Editing a nanobody against a helix-turn-helix transcriptional regulator

Target, a helix-turn-helix transcriptional regulator from Micrococcaceae: MNQQSPRLWTPSDVEAFLGLSRDQVKRLRTSGDGPPFVKIGREVRYVPAKVQAWCLERQQASTKAAAR

Starting nanobody, numbered sequentially along the chain: EVQLLESGGGLVQPGGSLRLSCAASGRTSSRYLMGWFRQAPGKGREFVATIFWSPSITYYGDSVKGRFTISRDNSKNTAYLQMNSLRAEDTAVYYCAAPRVVVDSSGRAELESYWGQGTQVTVSS

The two are predicted to dock like this:
């Protein structure tokens, strides 16, 4: 069974995935409070699975706060 | 404000099936996550399943893997939870959640979640 390796996401892919503007995603990188990213040369890239895990972890944390 | 309308709960025998629906309406209905959580009496909320919009990817809690399937209908802005092979321990109030990411001016990310009022699922002989 052949599977293609998932491509890395660009900042634009993260913008679309999270429903955020370019400036908001940039602020997440600058603050360090956003999804993990890497730099390959001068370019920012994201591992899709890590962006998804970042969302799930925050969803579960928000659930604990709402349950109070 | 986002409003979530849950339906499909009820009484079912062990081994049976139910399909829950969650229709989202309001200003944030275009968010990329929809999910299900449940709460049994005397317990905290337990993660059941979540579905991402784009790409469409699903995750399940360990206790429901292989028995439950989450799906969505983008044209209706509705998520579904197909629950098969139900067991007594699945008895709970099931809550739909619709989170969104918000970013403040300092760059802090928060996940603001909207919740339905819940639908009771009871699995009993």
């Amino acid at each position: 069974m052949n599977q293609q390796s998932p491509r890395l996401w660009t900042p634009s892919d993260v913008e679309a995935f999270l429903g955020l503007s370019r400036d908001q995603v940039k602020r997440l990188r600058t603050s360090g409070d956003g999804p993990p990213f890497v730099k390959i040369g001068r370019e920012v890239r994201y591992v899709p699975a890590k962006v998804q895990a970042w969302c799930l972890e925050r969803q579960q944390a928000s659930t604990k706060a709402a349950a109070r | 404000e986002v409003q979530l309308l849950e339906s499909g709960g009820g009484l079912v025998q062990p081994g049976g099936s139910l399909r829950l629906s969650c229709a989202a309406s309001g200003r944030t209905s275009s968010r990329y996550l929809m999910g299900w959580f449940r709460q049994a009496p005397g317990k905290g909320r337990e993660f059941v399943a979540t579905i991402f919009w784009s790409p469409s990817i699903t995750y399940y809690g360990d206790s429901v893997k292989g028995r439950f399937t989450i799906s969505r209908d983008n044209s209706k802005n509705t998520a579904y939870l197909q629950m098969n092979s139900l067991r007594a321990e699945d008895t709970a109030v099931y809550y739909c959640a619709a989170p969104r990411v918000v970013v403040d001016s300092s760059g802090r990310a928060e996940l603001e979640s909207y919740w339905g009022q819940g639908t009771q699922v009871t699995v009993s002989s």

All structures and binding effects here are computed estimates, which only experiments could confirm.

1. Q: What happens when the starting binder, our first template, receives Y32R in CDR1 and I57P in CDR2? A: Computed binding goes up, and this variant becomes the template. R32 gives up the tyrosine's contact with target F17, while P57 settles against target Q52, which the isoleucine only grazed. Proline may also stiffen the loop, but either edit could be responsible for the gain.

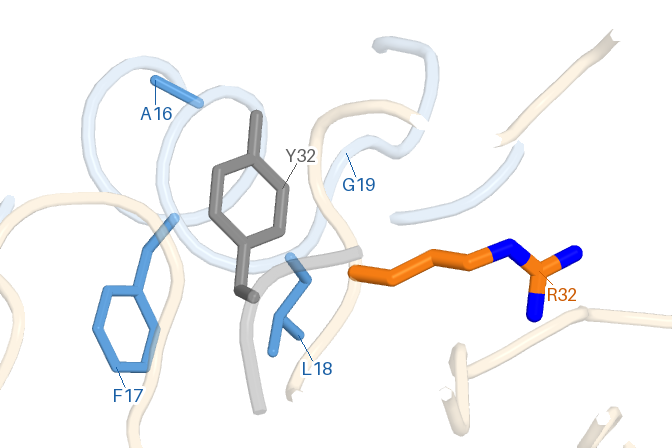
Y32R near target F17 and L18, with the old side chain gray, the new one orange and target residues blue. Each close-up shows one of several predicted models, with close polar atoms joined by dashes; some don't hold up in repeat predictions, and the text doesn't count them.

2. Q: How do P99L and V101I, both in CDR3, fare together? A: They come out ahead in the prediction and are carried forward. L99 rests against target Q59, which proline hardly reached. I101 keeps valine's contact with target W54 and extends to R58, and binder L111 picks up target S62. Slightly longer nonpolar side chains plausibly fit more closely along this helix.

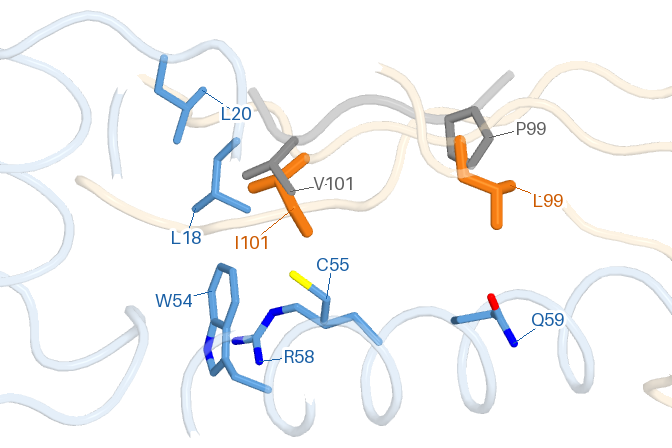
V101I and P99L with target W54, C55, R58 and Q59.

3. Q: What does L33Y do in CDR1? A: The calculation favors it, so it joins the template. Leucine only brushed target C55 and Q59, whereas tyrosine lies against C55 and hydrogen-bonds to its backbone. Binder A109 gains a backbone hydrogen bond to target R58, though L111 loses target S62. Tyrosine's reach and its hydroxyl probably explain the benefit of this single edit.

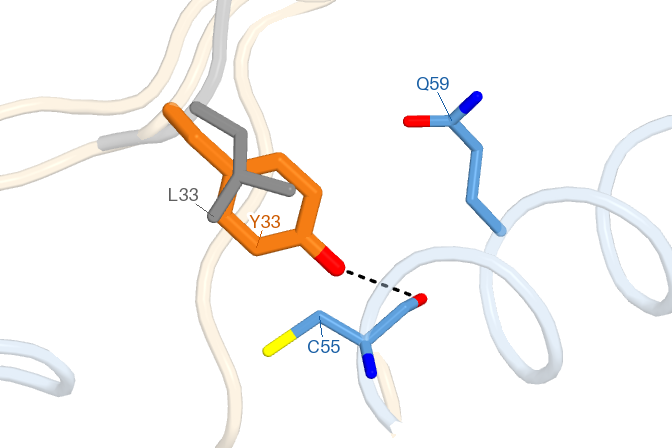
L33Y with target C55 and Q59.

4. Q: Where do I101L and A109Y, both in CDR3, take the design? A: Computed binding goes down sharply, and the template stands. In the template, both residues touch target W54, and the backbone of A109 hydrogen-bonds to target D33 and R58. The variant yields no reliable bound arrangement to inspect. A tyrosine may be too large for the space alanine occupies, although the altered branching at 101 could also matter.

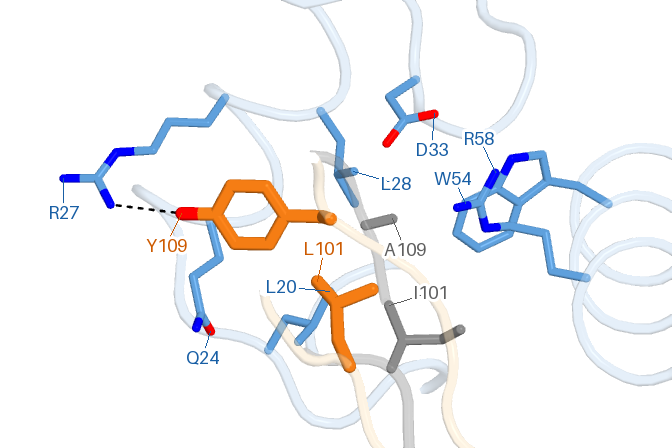
A109Y and I101L among target L28, D33, W54 and R58.

5. Q: What about S54T in CDR2? A: It is predicted to be tolerated, with essentially no change, and is not kept. Serine and threonine alike just skim target F17, so the added methyl group seems to have little to act on.

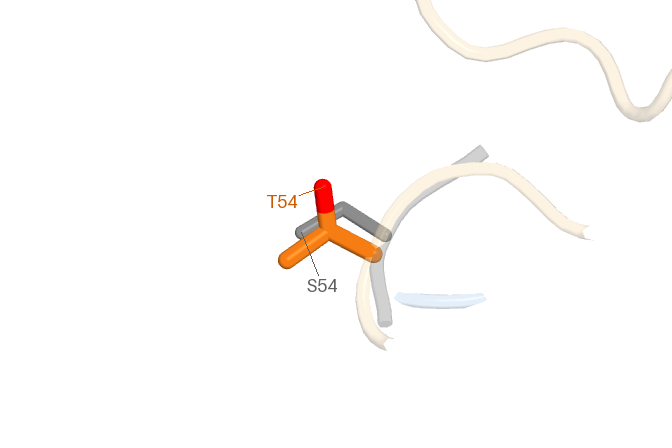
S54T, with no target residue close enough to be drawn.

6. Q: What follows from P55E in CDR2 with D104G in CDR3? A: The pair comes out behind in the prediction and is dropped. Proline sits against target W9 and F17, while glutamate makes no lasting contact. G104 retains the backbone hydrogen bond to target R27, and binder L111 and S113 gain contacts with target S62. A charged side chain is probably a poor partner for the aromatic patch, though glycine's flexibility may cost something too.

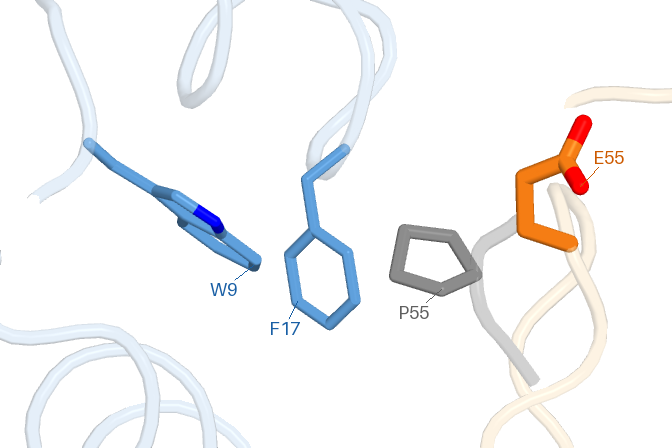
P55E with target W9 and F17.

7. Q: How does the template respond to Y33K in CDR1 and P55M in CDR2? A: The calculation strongly disfavors them, and neither is kept. K33 hydrogen-bonds to target Q59 but abandons tyrosine's hold on C55. M55 loses target W9 and F17. Binder I101 gains target R58, yet T50 parts from target L56, and binder F52 and P57 part from target Q52. Together the edits appear to loosen much of CDR2.

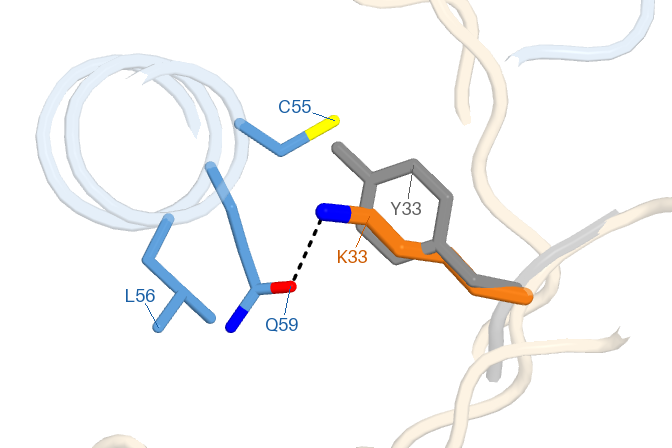
Y33K with target C55, L56 and Q59.

8. Q: What is the effect of Y59L in CDR2 and S113T in CDR3? A: Computed binding goes down, leaving the template unchanged. Binder Y59 touches target Q52 and L56 and hydrogen-bonds to Q52; leucine, with no hydroxyl, keeps only L56. Binder T50 and F52 lose that target leucine as F47 gains it. Position 113 scarcely meets target S62 either way, so losing the tyrosine is the likelier cause.

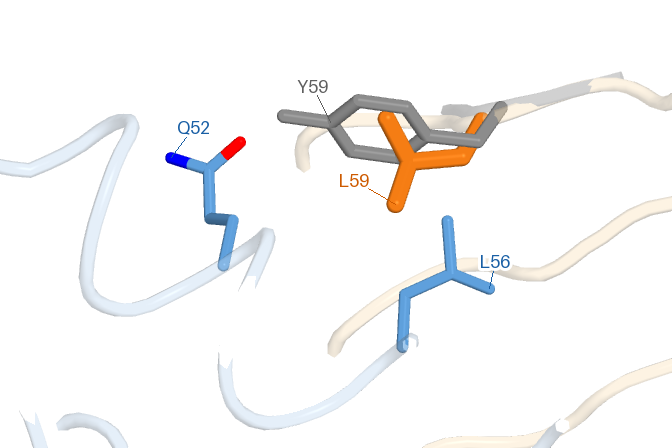
Y59L with target Q52 and L56.

9. Q: What does S106A do in CDR3? A: The prediction stays about level, and the template keeps its serine. Both residues make only glancing contact with target S31, which suggests that this hydroxyl contributes little.

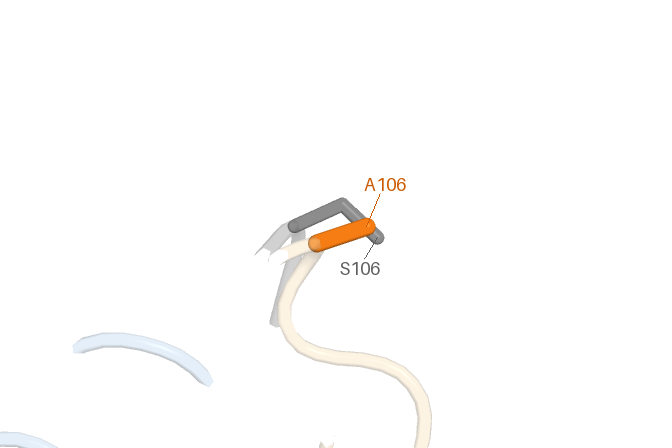
S106A, with no target residue near enough to appear.

10. Q: How do P55I in CDR2 and L99I in CDR3 turn out? A: They are predicted to be very damaging and are discarded. I55 fails to hold target W9 and F17, while I99 still meets target Q59. Binder R31 now touches target G19, and L111 touches target R58. Nonpolar character alone seems not to replace the proline, though isoleucine's branching close to the backbone at 99 may add to the loss.

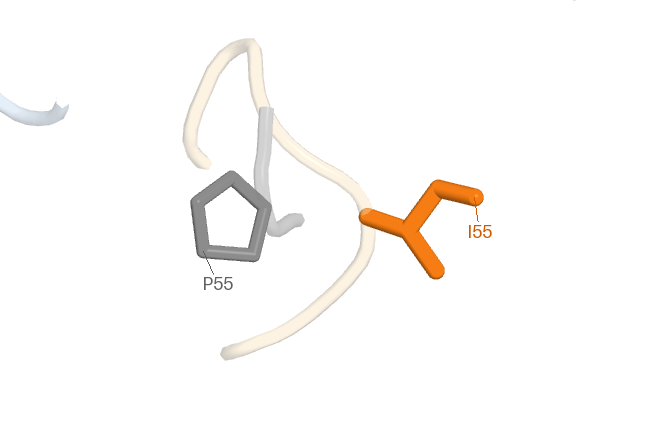
P55I, with the old binder laid onto the new pose and no target residue close enough to be drawn.

11. Q: What comes of T50K and P55Y, both in CDR2? A: This variant falls far behind in the prediction and is set aside. K50 preserves threonine's contact with target L56 and its hydrogen bond to Q59, and also leans on Q59. Y55 loses target W9 and F17. Binder R31, P57 and I101 gain contacts, but Y33 loses its hydrogen bond to target C55, and binder F52 leaves target Q52 and L56. The larger side chains may displace their neighbors.

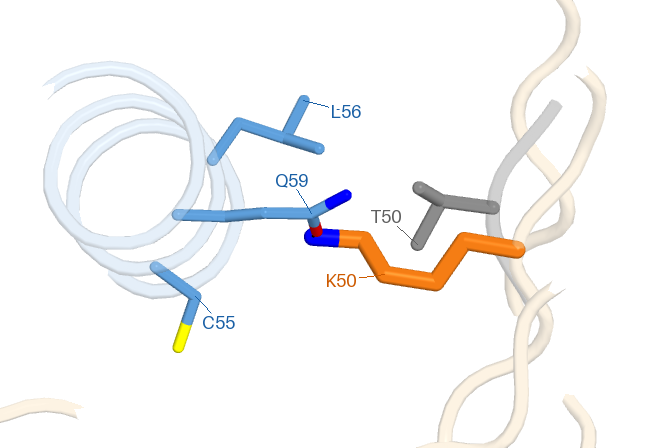
T50K with target C55, L56 and Q59.

12. Q: What does P55A do on its own in CDR2? A: The calculation disfavors it, so proline stays. Alanine loses target W9 and F17, and binder Y33 no longer rests against target C55. Added contacts from binder I101 to target R58 and from L111 to target S62 do not compensate. This isolated edit shows that the proline matters in the model, probably by both shaping the loop and offering its ring to the aromatic patch.

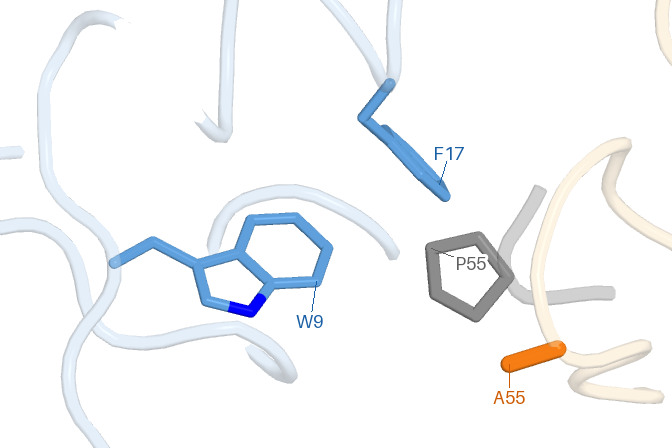
P55A with target W9 and F17.

13. Q: What happens with L111W in CDR3? A: Computed binding drops steeply, and the edit is rejected. Tryptophan keeps leucine's contact with target Q59 and adds R58, while binder P57 loses target Q52. The bulky ring may shift how the nanobody sits, but these contacts do not explain so large a drop.

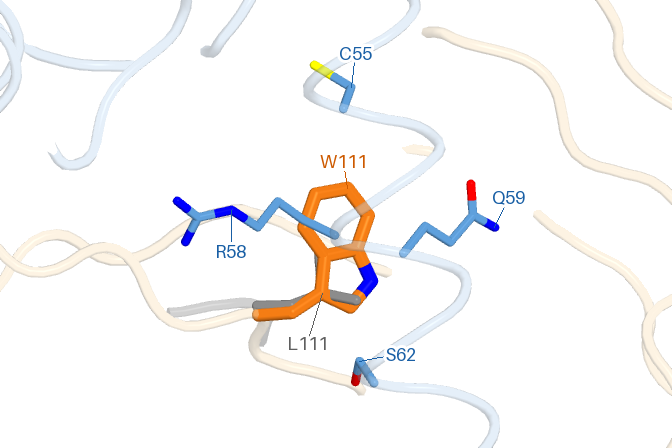
L111W with target R58, Q59 and S62.

14. Q: How do F52W in CDR2 and A109V in CDR3 perform? A: The prediction puts them far behind, and the template holds. Binder F52 nestles among target F17, Q52, C55 and L56, while A109 lies against target W54 with its backbone bonded to D33 and R58. With both enlarged, the model finds no dependable placement for the binder. Crowding is plausible at either site; as in variant 4, the edit at 109 is not isolated.

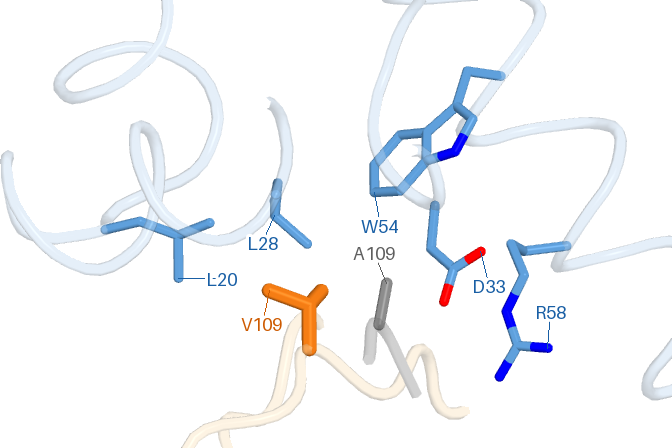
A109V among target L28, D33, W54 and R58.

15. Q: What about L111Y in CDR3? A: It is predicted to be damaging, though less so than tryptophan, and leucine remains. Tyrosine spreads from target Q59 to R58 and S62, and binder framework residue W115 gains target T63. Both aromatic replacements touch more of the target yet fare worse, hinting at a cost in fit that the contacts do not reveal.

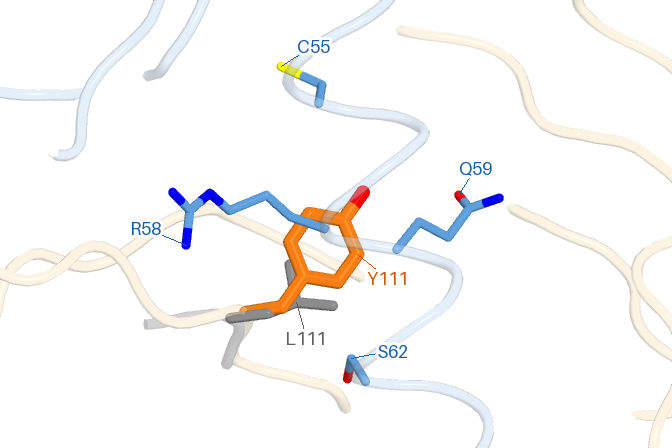
L111Y with target R58, Q59 and S62.

16. Q: What results from P55F and P57N in CDR2? A: The calculation disfavors the pair, and it is not adopted. N57 stays against target Q52 and adds a hydrogen bond to it, but F55 loses target W9 and F17. Binder W53 moves onto target F17, and I101 onto target R58. Even an aromatic side chain fails to take over at 55, and removing both prolines may leave the loop less well shaped.

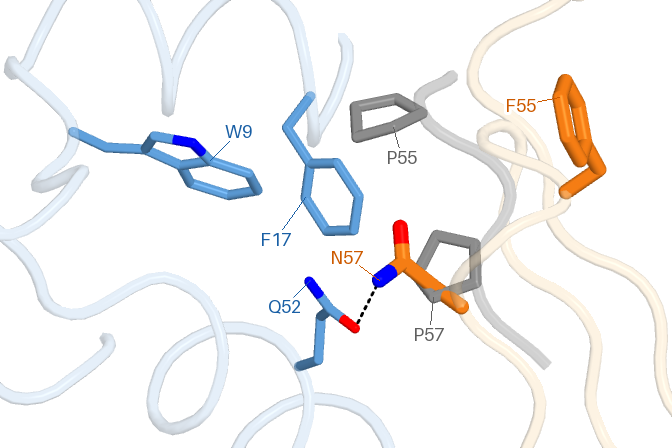
P57N and P55F with target W9, F17 and Q52.

17. Q: How do D104E and G107F fare in CDR3? A: Computed binding goes down, so neither is retained. E104 loses the backbone hydrogen bond to target R27 despite keeping its negative charge. F107 preserves glycine's backbone bond to target S31 and lays its ring against R27. Binder I101, A109 and L111 gain target R58, L28 and S62, respectively. The lost bond, or strain from replacing a loop glycine, may outweigh these additions.

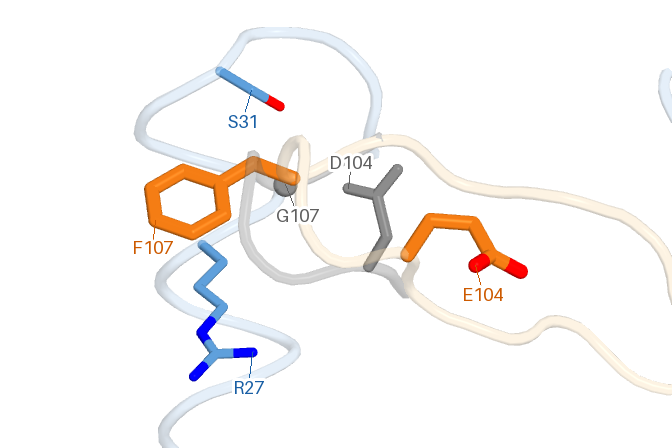
G107F and D104E with target R27 and S31.

18. Q: What do L99S and D104T do in CDR3? A: They are predicted to be advantageous and enter the template. S99 still touches target Q59 and now hydrogen-bonds to it, while T104 keeps the backbone bond to target R27. Binder Y33 gains target Q59, and framework residues F37 and F47 gain target Q60. A small polar side chain at 99 may let this helix settle closer, although the two edits' contributions cannot be separated.

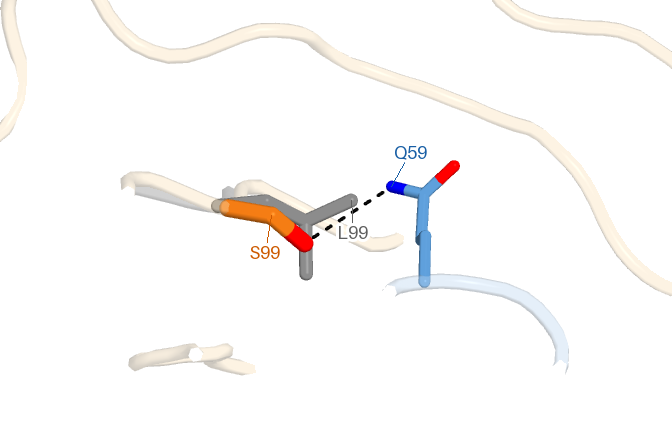
L99S with target Q59.

Variant 18 is the best design overall. It carries Y32R, L33Y, I57P, P99S, V101I and D104T relative to the start, comes out far ahead of it in the prediction, and has a confidently modelled interface.

Final sequence: EVQLLESGGGLVQPGGSLRLSCAASGRTSSRRYMGWFRQAPGKGREFVATIFWSPSPTYYGDSVKGRFTISRDNSKNTAYLQMNSLRAEDTAVYYCAASRIVVTSSGRAELESYWGQGTQVTVSS

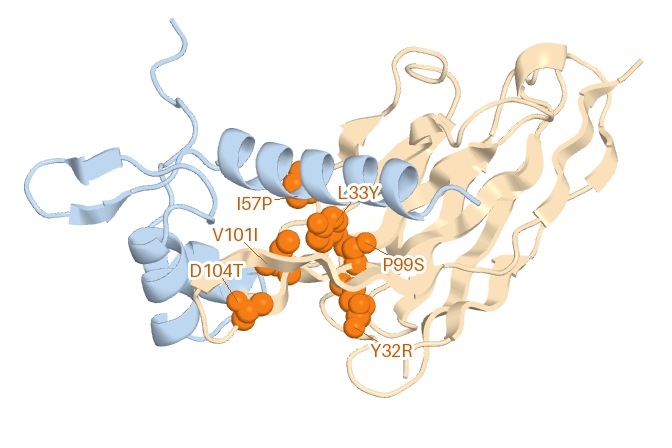
The final complex, with the target pale blue, the binder pale orange and side chains that differ from the start as orange spheres.

What does this target want from a binder? The predictions favor a close fit along the target helix from Q52 to T63, with hydroxyl groups placed to hydrogen-bond: binder Y33 to the backbone of target C55, Y59 to target Q52, and the small T50 and S99 to target Q59. Binder F52 provides an aromatic ring between target F17 and L56, while framework F37, R45, F47 and W115 cover the stretch from target Q59 to T63. Proline is favored at binder 55, against target W9 and F17, and the best design also has proline at 57, beside target Q52.

In CDR3, the predictions favor modest nonpolar side chains: I101 and A109 at target W54, V103 at target L20, Q24 and L28, and L111 at target Q59. The backbone of binder T104, G107 and A109 supplies hydrogen bonds to target R27, S31, D33 and R58. Binder positions 54 and 106 tolerate the small changes tried.

The calculations argue most directly against replacing binder P55 or putting a large aromatic at 111. From paired edits, and so less certainly, they also discourage lysine at 33 or 50, leucine at 59, and extra bulk at 52, 107 or 109. Against this target, new contacts often fail to raise computed binding when established ones are disturbed.